Scientist: The target is the co-chaperone DjlA N-terminal domain-containing protein from Desulforamulus.

Target sequence: MELFKTLEDRIIYVETLTSIATSGEKITESQKMVVYNILKNYGIPEEYASRIWSKVQKKYSIEEILQPMEALDPNIKLLLVQELVMIFLVSGKYKDEKAKLLQICKMLNINIKLEAIKEHVTNALKEMEQNKTKA

Starting minibinder: MSRKLAYAVMLVTRMAIVINAAKSPDTEEERNFIKNQARAVLSELEKLDEETVRKVIEIFGLTPEEFERGLEKLREIIASN

Predicted structure:
């Protein structure tokens, strides 16, 4: 992932993504699978998995979760929202998490409407599903 | 799906978001945000190898010409005042 200059930047991004994606009173098995897939997709060395899980379980506020993003390239902020939308659409939680996504967009100063992001991510998911059957 | 191809899918999705947003920005701050995103996504798209590009455009049902037109739209957004 050339977007992340260092492994630490990639770990910070993944910690943020997984903390938001699994926020709630308890961690479900489907949420564990989401975290596992994210770690695999970003090539996070297994030795950092416990660090990420520790942060996820501490139930930090959204402000605390997003604070480390200030150290990252600001262009990563739209990517974070894109991925959260995808995760919540795939897990069937988008409607329930929409208000949180709007709060995140405001806090990160994302100057693109959330519904436009959702529409394009929905199309990408549809296209990926269609190609899966062609392969 | 490979990590490289999954990332390319996210980049093409980001390109579509940026191009659509560029049609009607409300403020100078929004325009500048969109230009910065266009620069970032174009830079990353241009780093993709040919095989990855071929695979990602096939996923989206694009022709190579349609993909190149998308890149040109990003360049137009970057150059706009």
């Amino acid at each position: 992932m050339e977007l992340f200059k260092t492994l630490e930047d990639r770990i910070i991004y993944v910690e943020t993504l997984t903390s938001i994606a699994t926020s709630g009173e308890k961690i479900t098995e489907s949420q564990k699978m989401v975290v596992y897939n994210i770690l695999k997709n970003y090539g996070i060395p297994e030795e950092y998995a416990s660090r990420i899980w520790s942060k996820v379980q501490k139930k930090y506020s959204i402000e605390e979760i997003l604070q480390p993003m200030e150290a990252l390239d600001p262009n990563i902020k739209l990517l974070l929202v894109q991925e959260l939308v995808m995760i919540f659409l795939v897990s069937g939680k988008y409607k329930d998490e929409k208000a949180k996504l709007l709060q995140i967009c405001k806090m990160l100063n994302i100057n693109i409407k959330l519904e436009a992001i959702k529409e394009h991510v929905t199309n990408a998911l549809k296209e990926m599903e269609q190609n899966k059957t062609k392969a | 799906m490979s990590r490289k191809l999954a990332y390319a899918v996210m980049l093409v999705t980001r390109m579509a978001i940026v191009i659509n947003a560029a049609k009607s920005p409300d403020t100078e701050e929004e325009r500048n945000f969109i230009k910065n995103q266009a620069r970032a996504v174009l830079s990353e798209l241009e780093k993709l190898d040919e095989e990855t590009v071929r695979k990602v455009i096939e996923i989206f049902g694009l022709t190579p010409e349609e993909f190149e037109r998308g890149l040109e739209k990003l360049r137009e957004i970057i150059a706009s005042n």

All structures and binding effects here are computed, not measured, and may be mistaken.

What does Ala40→Leu do in the binder's second helix?

Colleague: It is predicted to be harmless, with no real gain. Leucine rests against the target's Asn75 just as alanine does, so the extra bulk finds no new partner. A few contacts appear elsewhere, but the starting design remains the incumbent.

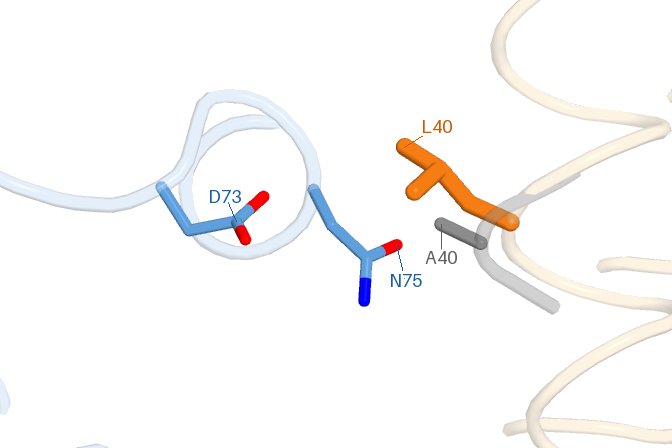
Ala40→Leu beside the target's Asp73 and Asn75, with the old side chain gray, the new one orange and target residues blue. Dashes in these pictures mark polar contacts in a single prediction; a bond that most other predictions lack is treated as absent in the text.

Scientist: And Glu44→Arg, a turn further along?

Colleague: That swap is predicted to be harmful and is dropped. The glutamate only grazes the target's Glu2 and Leu3. With the charge reversed, the mutant has no reliable pose, so its contacts cannot tell us why.

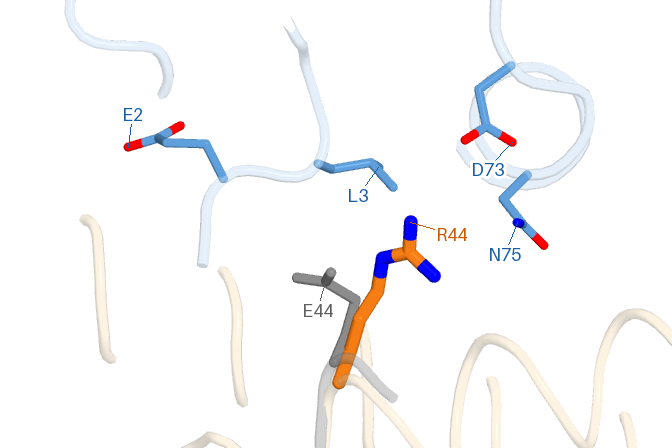
Glu44→Arg with the target's Glu2, Leu3, Asp73 and Asn75.

Scientist: What about Ala16→Gly in the first helix?

Colleague: It is predicted to be very helpful, and this mutant becomes the incumbent. Alanine packs against the target's His120, whereas glycine hardly reaches it. The binder's Asn20 gains hydrogen bonds to the target's Glu119 and Ala116 backbone, and binder Ser24 gains a backbone hydrogen bond with target Lys113, while binder Val9 and Thr13 lose some packing. Glycine usually destabilizes a helix, but removing the methyl group may let this one settle better around His120.

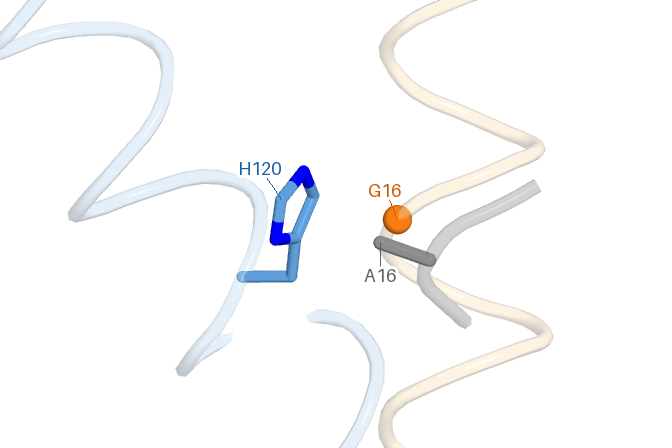
Ala16→Gly next to the target's His120.

Scientist: With Gly16 in place, how does Glu44→Leu fare?

Colleague: The prediction is that it is very harmful. Glutamate brushes the target's Met1 and Glu2, while the leucine mutant cannot be placed with confidence. Such light contact does not explain so large a loss. Glu44 stays.

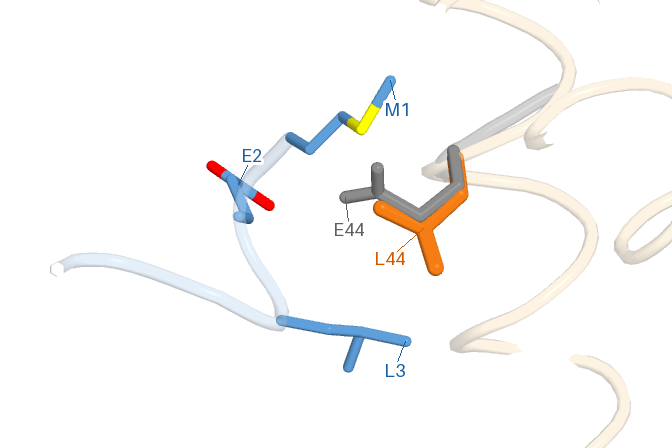
Glu44→Leu laid onto the earlier design's pose, near the target's Met1, Glu2 and Leu3.

Scientist: And Met1→Ser, in the binder's opening loop?

Colleague: This is predicted to be strongly harmful, so methionine is kept. Neither residue touches the target consistently. The binder's Asn20 loses its hydrogen bonds to target Ala116 and Glu119, but nothing local accounts for that distant change.

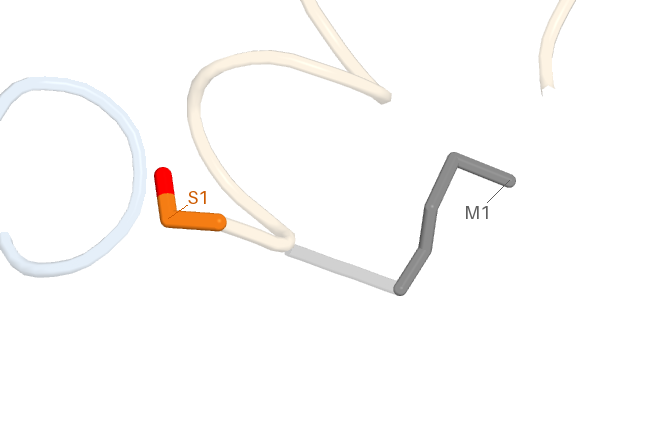
Met1→Ser, with the old binder laid onto the new pose and no target residue close enough to draw.

Scientist: What happens with Thr13→Tyr in the first helix?

Colleague: Tyrosine is predicted to be very harmful there. The incumbent's threonine sits against the target's Gln82. Tyrosine instead reaches the target's Met86, Ala124 and Met128 and makes a backbone hydrogen bond with His120. Despite that wider reach, the ring may be too bulky for the helix to seat well. Threonine stays.

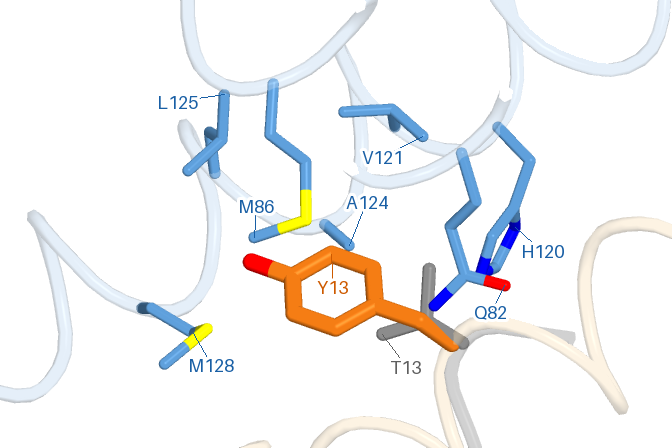
Thr13→Tyr among the target's Gln82, Met86, His120, Val121, Ala124, Leu125 and Met128.

Scientist: How about Lys4→Val, near the start of that helix?

Colleague: It is predicted to be highly harmful and is discarded. Neither side chain has a steady partner on the target. The hydrogen bonds that binder Asn20 and Ser24 acquired with Gly16 disappear, and the earlier packing of binder Val9 and Thr13 returns. Valine suits helices less well than lysine, so the effect could be indirect.

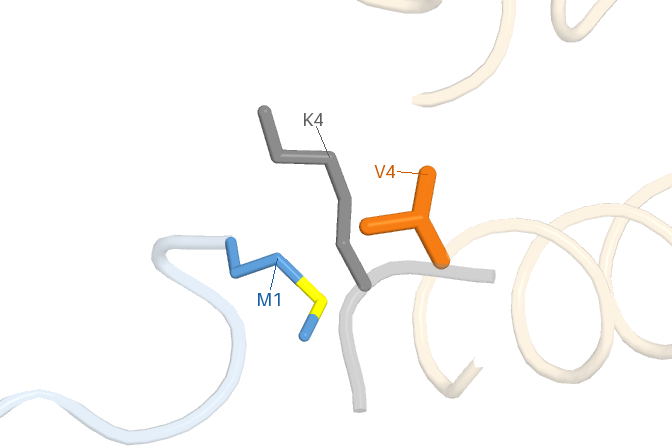
Lys4→Val near the target's Met1.

Scientist: What if Ile17→Val in the first helix comes together with Glu44→Val in the second?

Colleague: The pair is predicted to be very harmful, leaving the incumbent unchanged. Ile17 nestles among the target's Gln82, Ile117, His120 and Val121, while Glu44 skims target Met1 and Glu2. The mutant has no trustworthy pose. A shorter side chain at 17 could leave a gap in that largely hydrophobic patch, but either swap might be responsible.

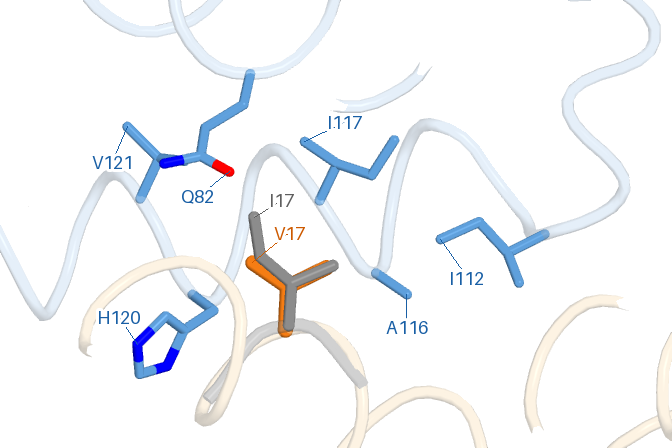
Ile17→Val laid onto the earlier design's pose, with the target's Gln82, Ile112, Ala116, Ile117, His120 and Val121.

Scientist: And Glu44→Asp, which keeps the charge?

Colleague: It too is predicted to be very harmful and is set aside. Aspartate grazes the target's Met1 and Leu3 where glutamate grazes Met1 and Glu2, and binder Glu30 loses a salt bridge with target Lys113. Negative charge alone is apparently insufficient, so glutamate's length or greater helix preference may matter.

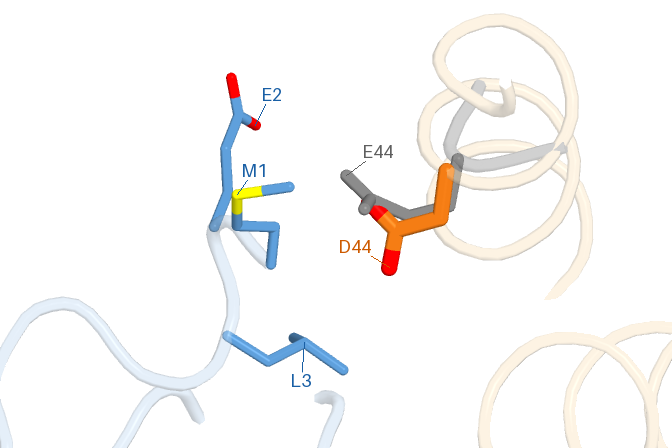
Glu44→Asp beside the target's Met1, Glu2 and Leu3.

Scientist: What comes of Asn20→Asp in the first helix with Lys47→Arg in the second?

Colleague: Together they are predicted to be helpful, and both pass into the new incumbent. Asp20 gives up asparagine's hydrogen bonds to the target's Ala116 and Glu119 for one to His120. Lys47 has no steady contact, but Arg47 packs against the target's Glu2 and forms a salt bridge with it. Binder Val9 and Thr13 regain packing, and binder Arg3 no longer lies near the like-charged target Arg10, though binder Met10 and Arg14 lose some contacts. An acid suits histidine and arginine suits glutamate, but neither swap can be credited alone.

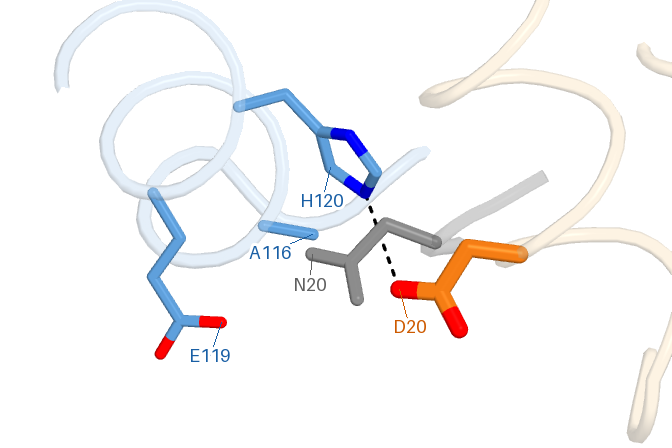
Asn20→Asp with the target's Ala116, Glu119 and His120.

Scientist: How does Gln37→Val do in the second helix?

Colleague: It is predicted to be harmless, roughly a tie, so the incumbent stands. Glutamine hydrogen-bonds to the target's Asn75 and packs against it and Leu78. Valine cannot make that side-chain bond, but leans on target Pro74 and Asn75, while binder Arg14 picks up a hydrogen bond to Asn75. Binder Ser43 and Glu44 lose their hold on target Glu2. The gains and losses may simply cancel.

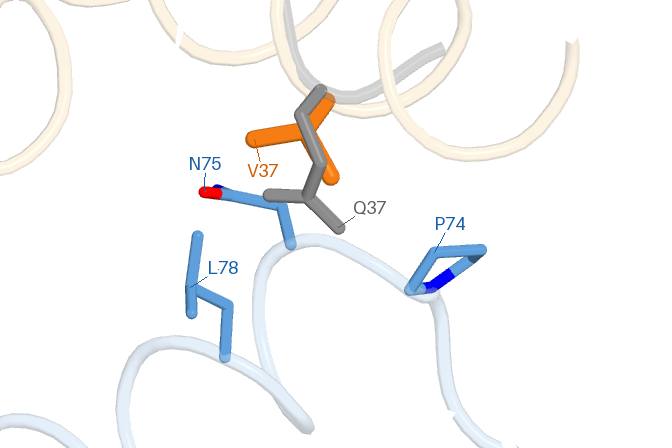
Gln37→Val against the target's Pro74, Asn75 and Leu78.

Scientist: And the neighboring swaps Phe33→Met and Ile34→Asn in that helix?

Colleague: That mutant is predicted to be severely harmful and is not kept. Phe33 covers the target's Ile110, Asn111 and Ile112, whereas methionine reaches only Asn111. Ile34 just brushes target Ile112, and its replacement hydrogen-bonds to Asn111. Binder Gln37 also turns to Asn111, abandoning target Asn75 and Leu78. New polar contacts probably fail to repay the lost hydrophobic packing on this loop, though the swaps' effects cannot be separated.

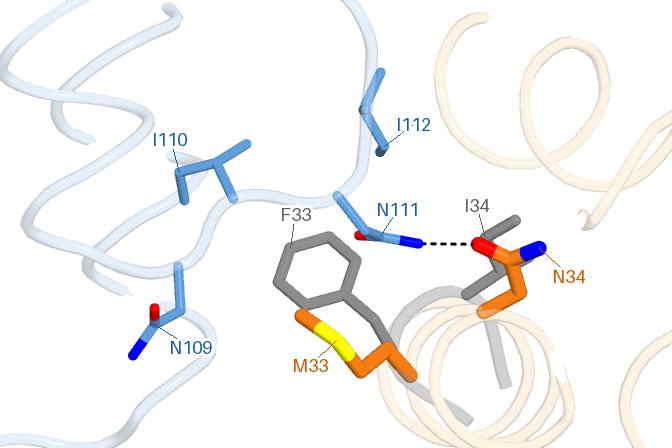
Phe33→Met and Ile34→Asn beside the target's Asn109, Ile110, Asn111 and Ile112.

Scientist: What does Glu44→Ala do to the present incumbent?

Colleague: Alanine is predicted to be very harmful, so Glu44 remains. Glutamate now packs on the target's Glu2 and hydrogen-bonds to its backbone. Alanine makes no lasting contact, and binder Ser43 loses its own hydrogen bond to Glu2. Since arginine, leucine and aspartate also fare worse, the site may need glutamate's particular combination of reach and an acidic tip.

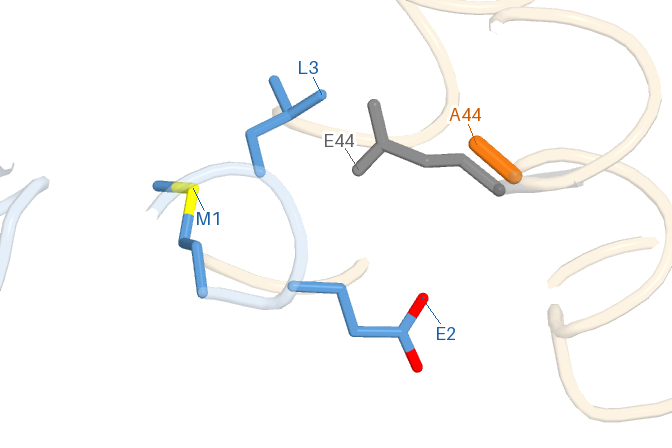
Glu44→Ala near the target's Met1, Glu2 and Leu3.

Scientist: And Met10→Arg in the first helix?

Colleague: This swap is predicted to be helpful and joins the incumbent. Methionine packs against the target's Gln82, Glu83 and Met86. Arginine keeps the backbone hydrogen bond with Gln82 and the packing on Glu83, and adds a salt bridge to Glu83. Binder Arg3 also gains contact with target Gly43. Pairing with the acid seems worth more than the packing given up.

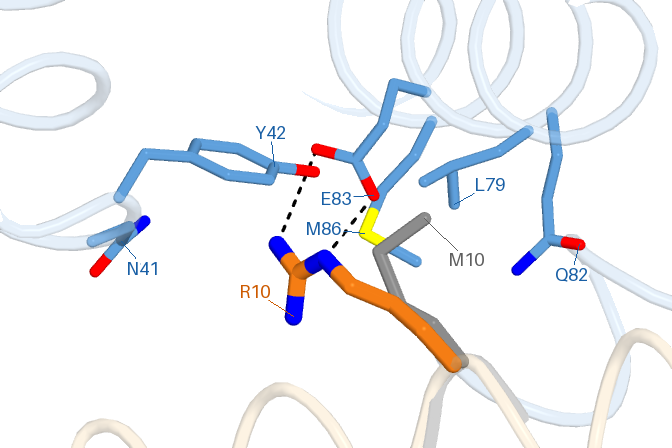
Met10→Arg with the target's Asn41, Tyr42, Leu79, Gln82, Glu83 and Met86.

Scientist: What about Glu58→Ile in the third helix?

Colleague: The predicted effect is harmless but essentially neutral, and the swap is not adopted. Glutamate lightly touches the target's Asn131 and Lys134. Isoleucine packs on target Lys134 and Ala135, and binder Ile59 also reaches Ala135. These contacts lie at the very end of the target chain, where extra packing may count for little.

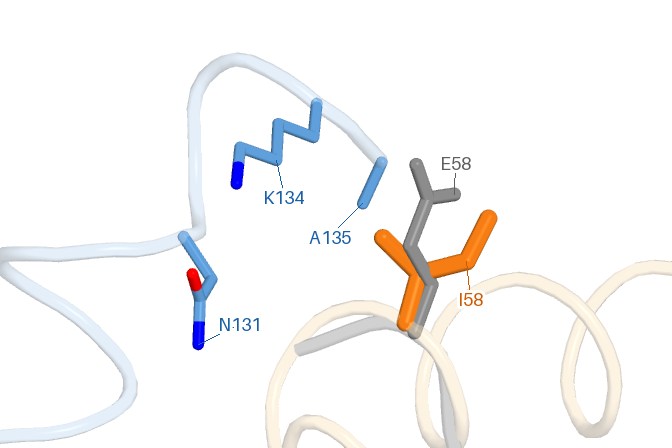
Glu58→Ile near the target's Asn131, Lys134 and Ala135.

Scientist: And Ile17→Val combined with Glu30→Leu in the second helix?

Colleague: The combination is predicted to be very harmful and is dropped. In the incumbent, Ile17 packs against the target's Ile112, Ile117 and His120, and Glu30 against Asn111. No dependable pose emerges for the mutant. Both mutants carrying Val17 do badly, which hints that isoleucine's extra carbon matters, but each has a second swap.

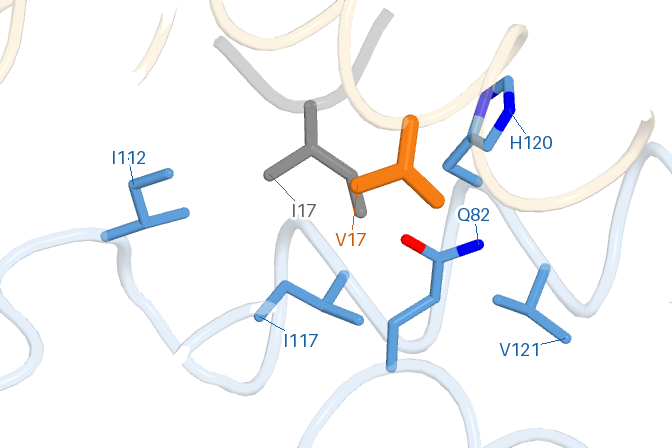
Ile17→Val with the target's Gln82, Ile112, Ile117, His120 and Val121.

Scientist: Which design comes out best overall?

Colleague: The one carrying Met10→Arg, Ala16→Gly, Asn20→Asp and Lys47→Arg. It is predicted to bind far better than the start, with a confidently modelled interface.

Final sequence: MSRKLAYAVRLVTRMGIVIDAAKSPDTEEERNFIKNQARAVLSELERLDEETVRKVIEIFGLTPEEFERGLEKLREIIASN

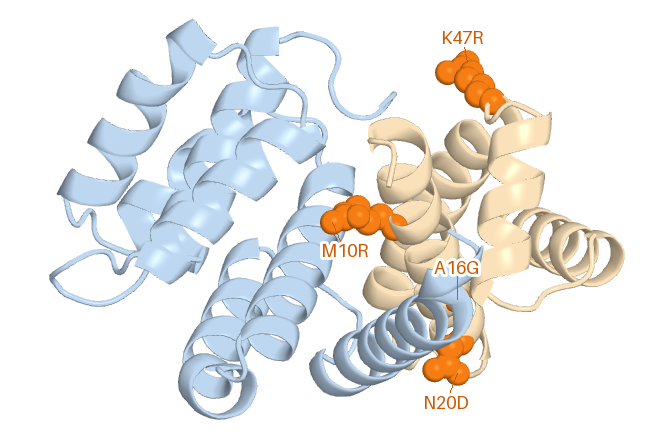
The whole final complex, with the target pale blue, the binder pale orange and side chains that differ from the start as orange spheres.

Scientist: So what does this target want from a binder?

Colleague: Along the binder's first helix, the predictions favor Arg10 paired with target Glu83, a compact Thr13 against target Gln82, His120, Val121 and Ala124, and glycine at 16 to leave room for His120. Hydrophobic Ile17 covers target Ile112 and Ile117, and Asp20 hydrogen-bonds to His120, although it sits near the like-charged target Glu119.

On the second helix, they favor aromatic Phe33 over the target's Ile110 to Ile112 loop, with Glu44 and Arg47 engaging target Glu2. The evidence for binder positions 17, 20, 33 and 47 comes only from paired swaps. Binder positions 37, 40 and 58 tolerate the hydrophobic replacements tried, without gaining from them.

The predictions argue against a bulky ring at binder position 13, against replacing Glu44 even with aspartate, and, less firmly, against shortening Ile17 or trading the packing of Phe33 and Ile34 for polar contacts. They also favor keeping the binder's Met1 and Lys4, even though neither steadily touches the target.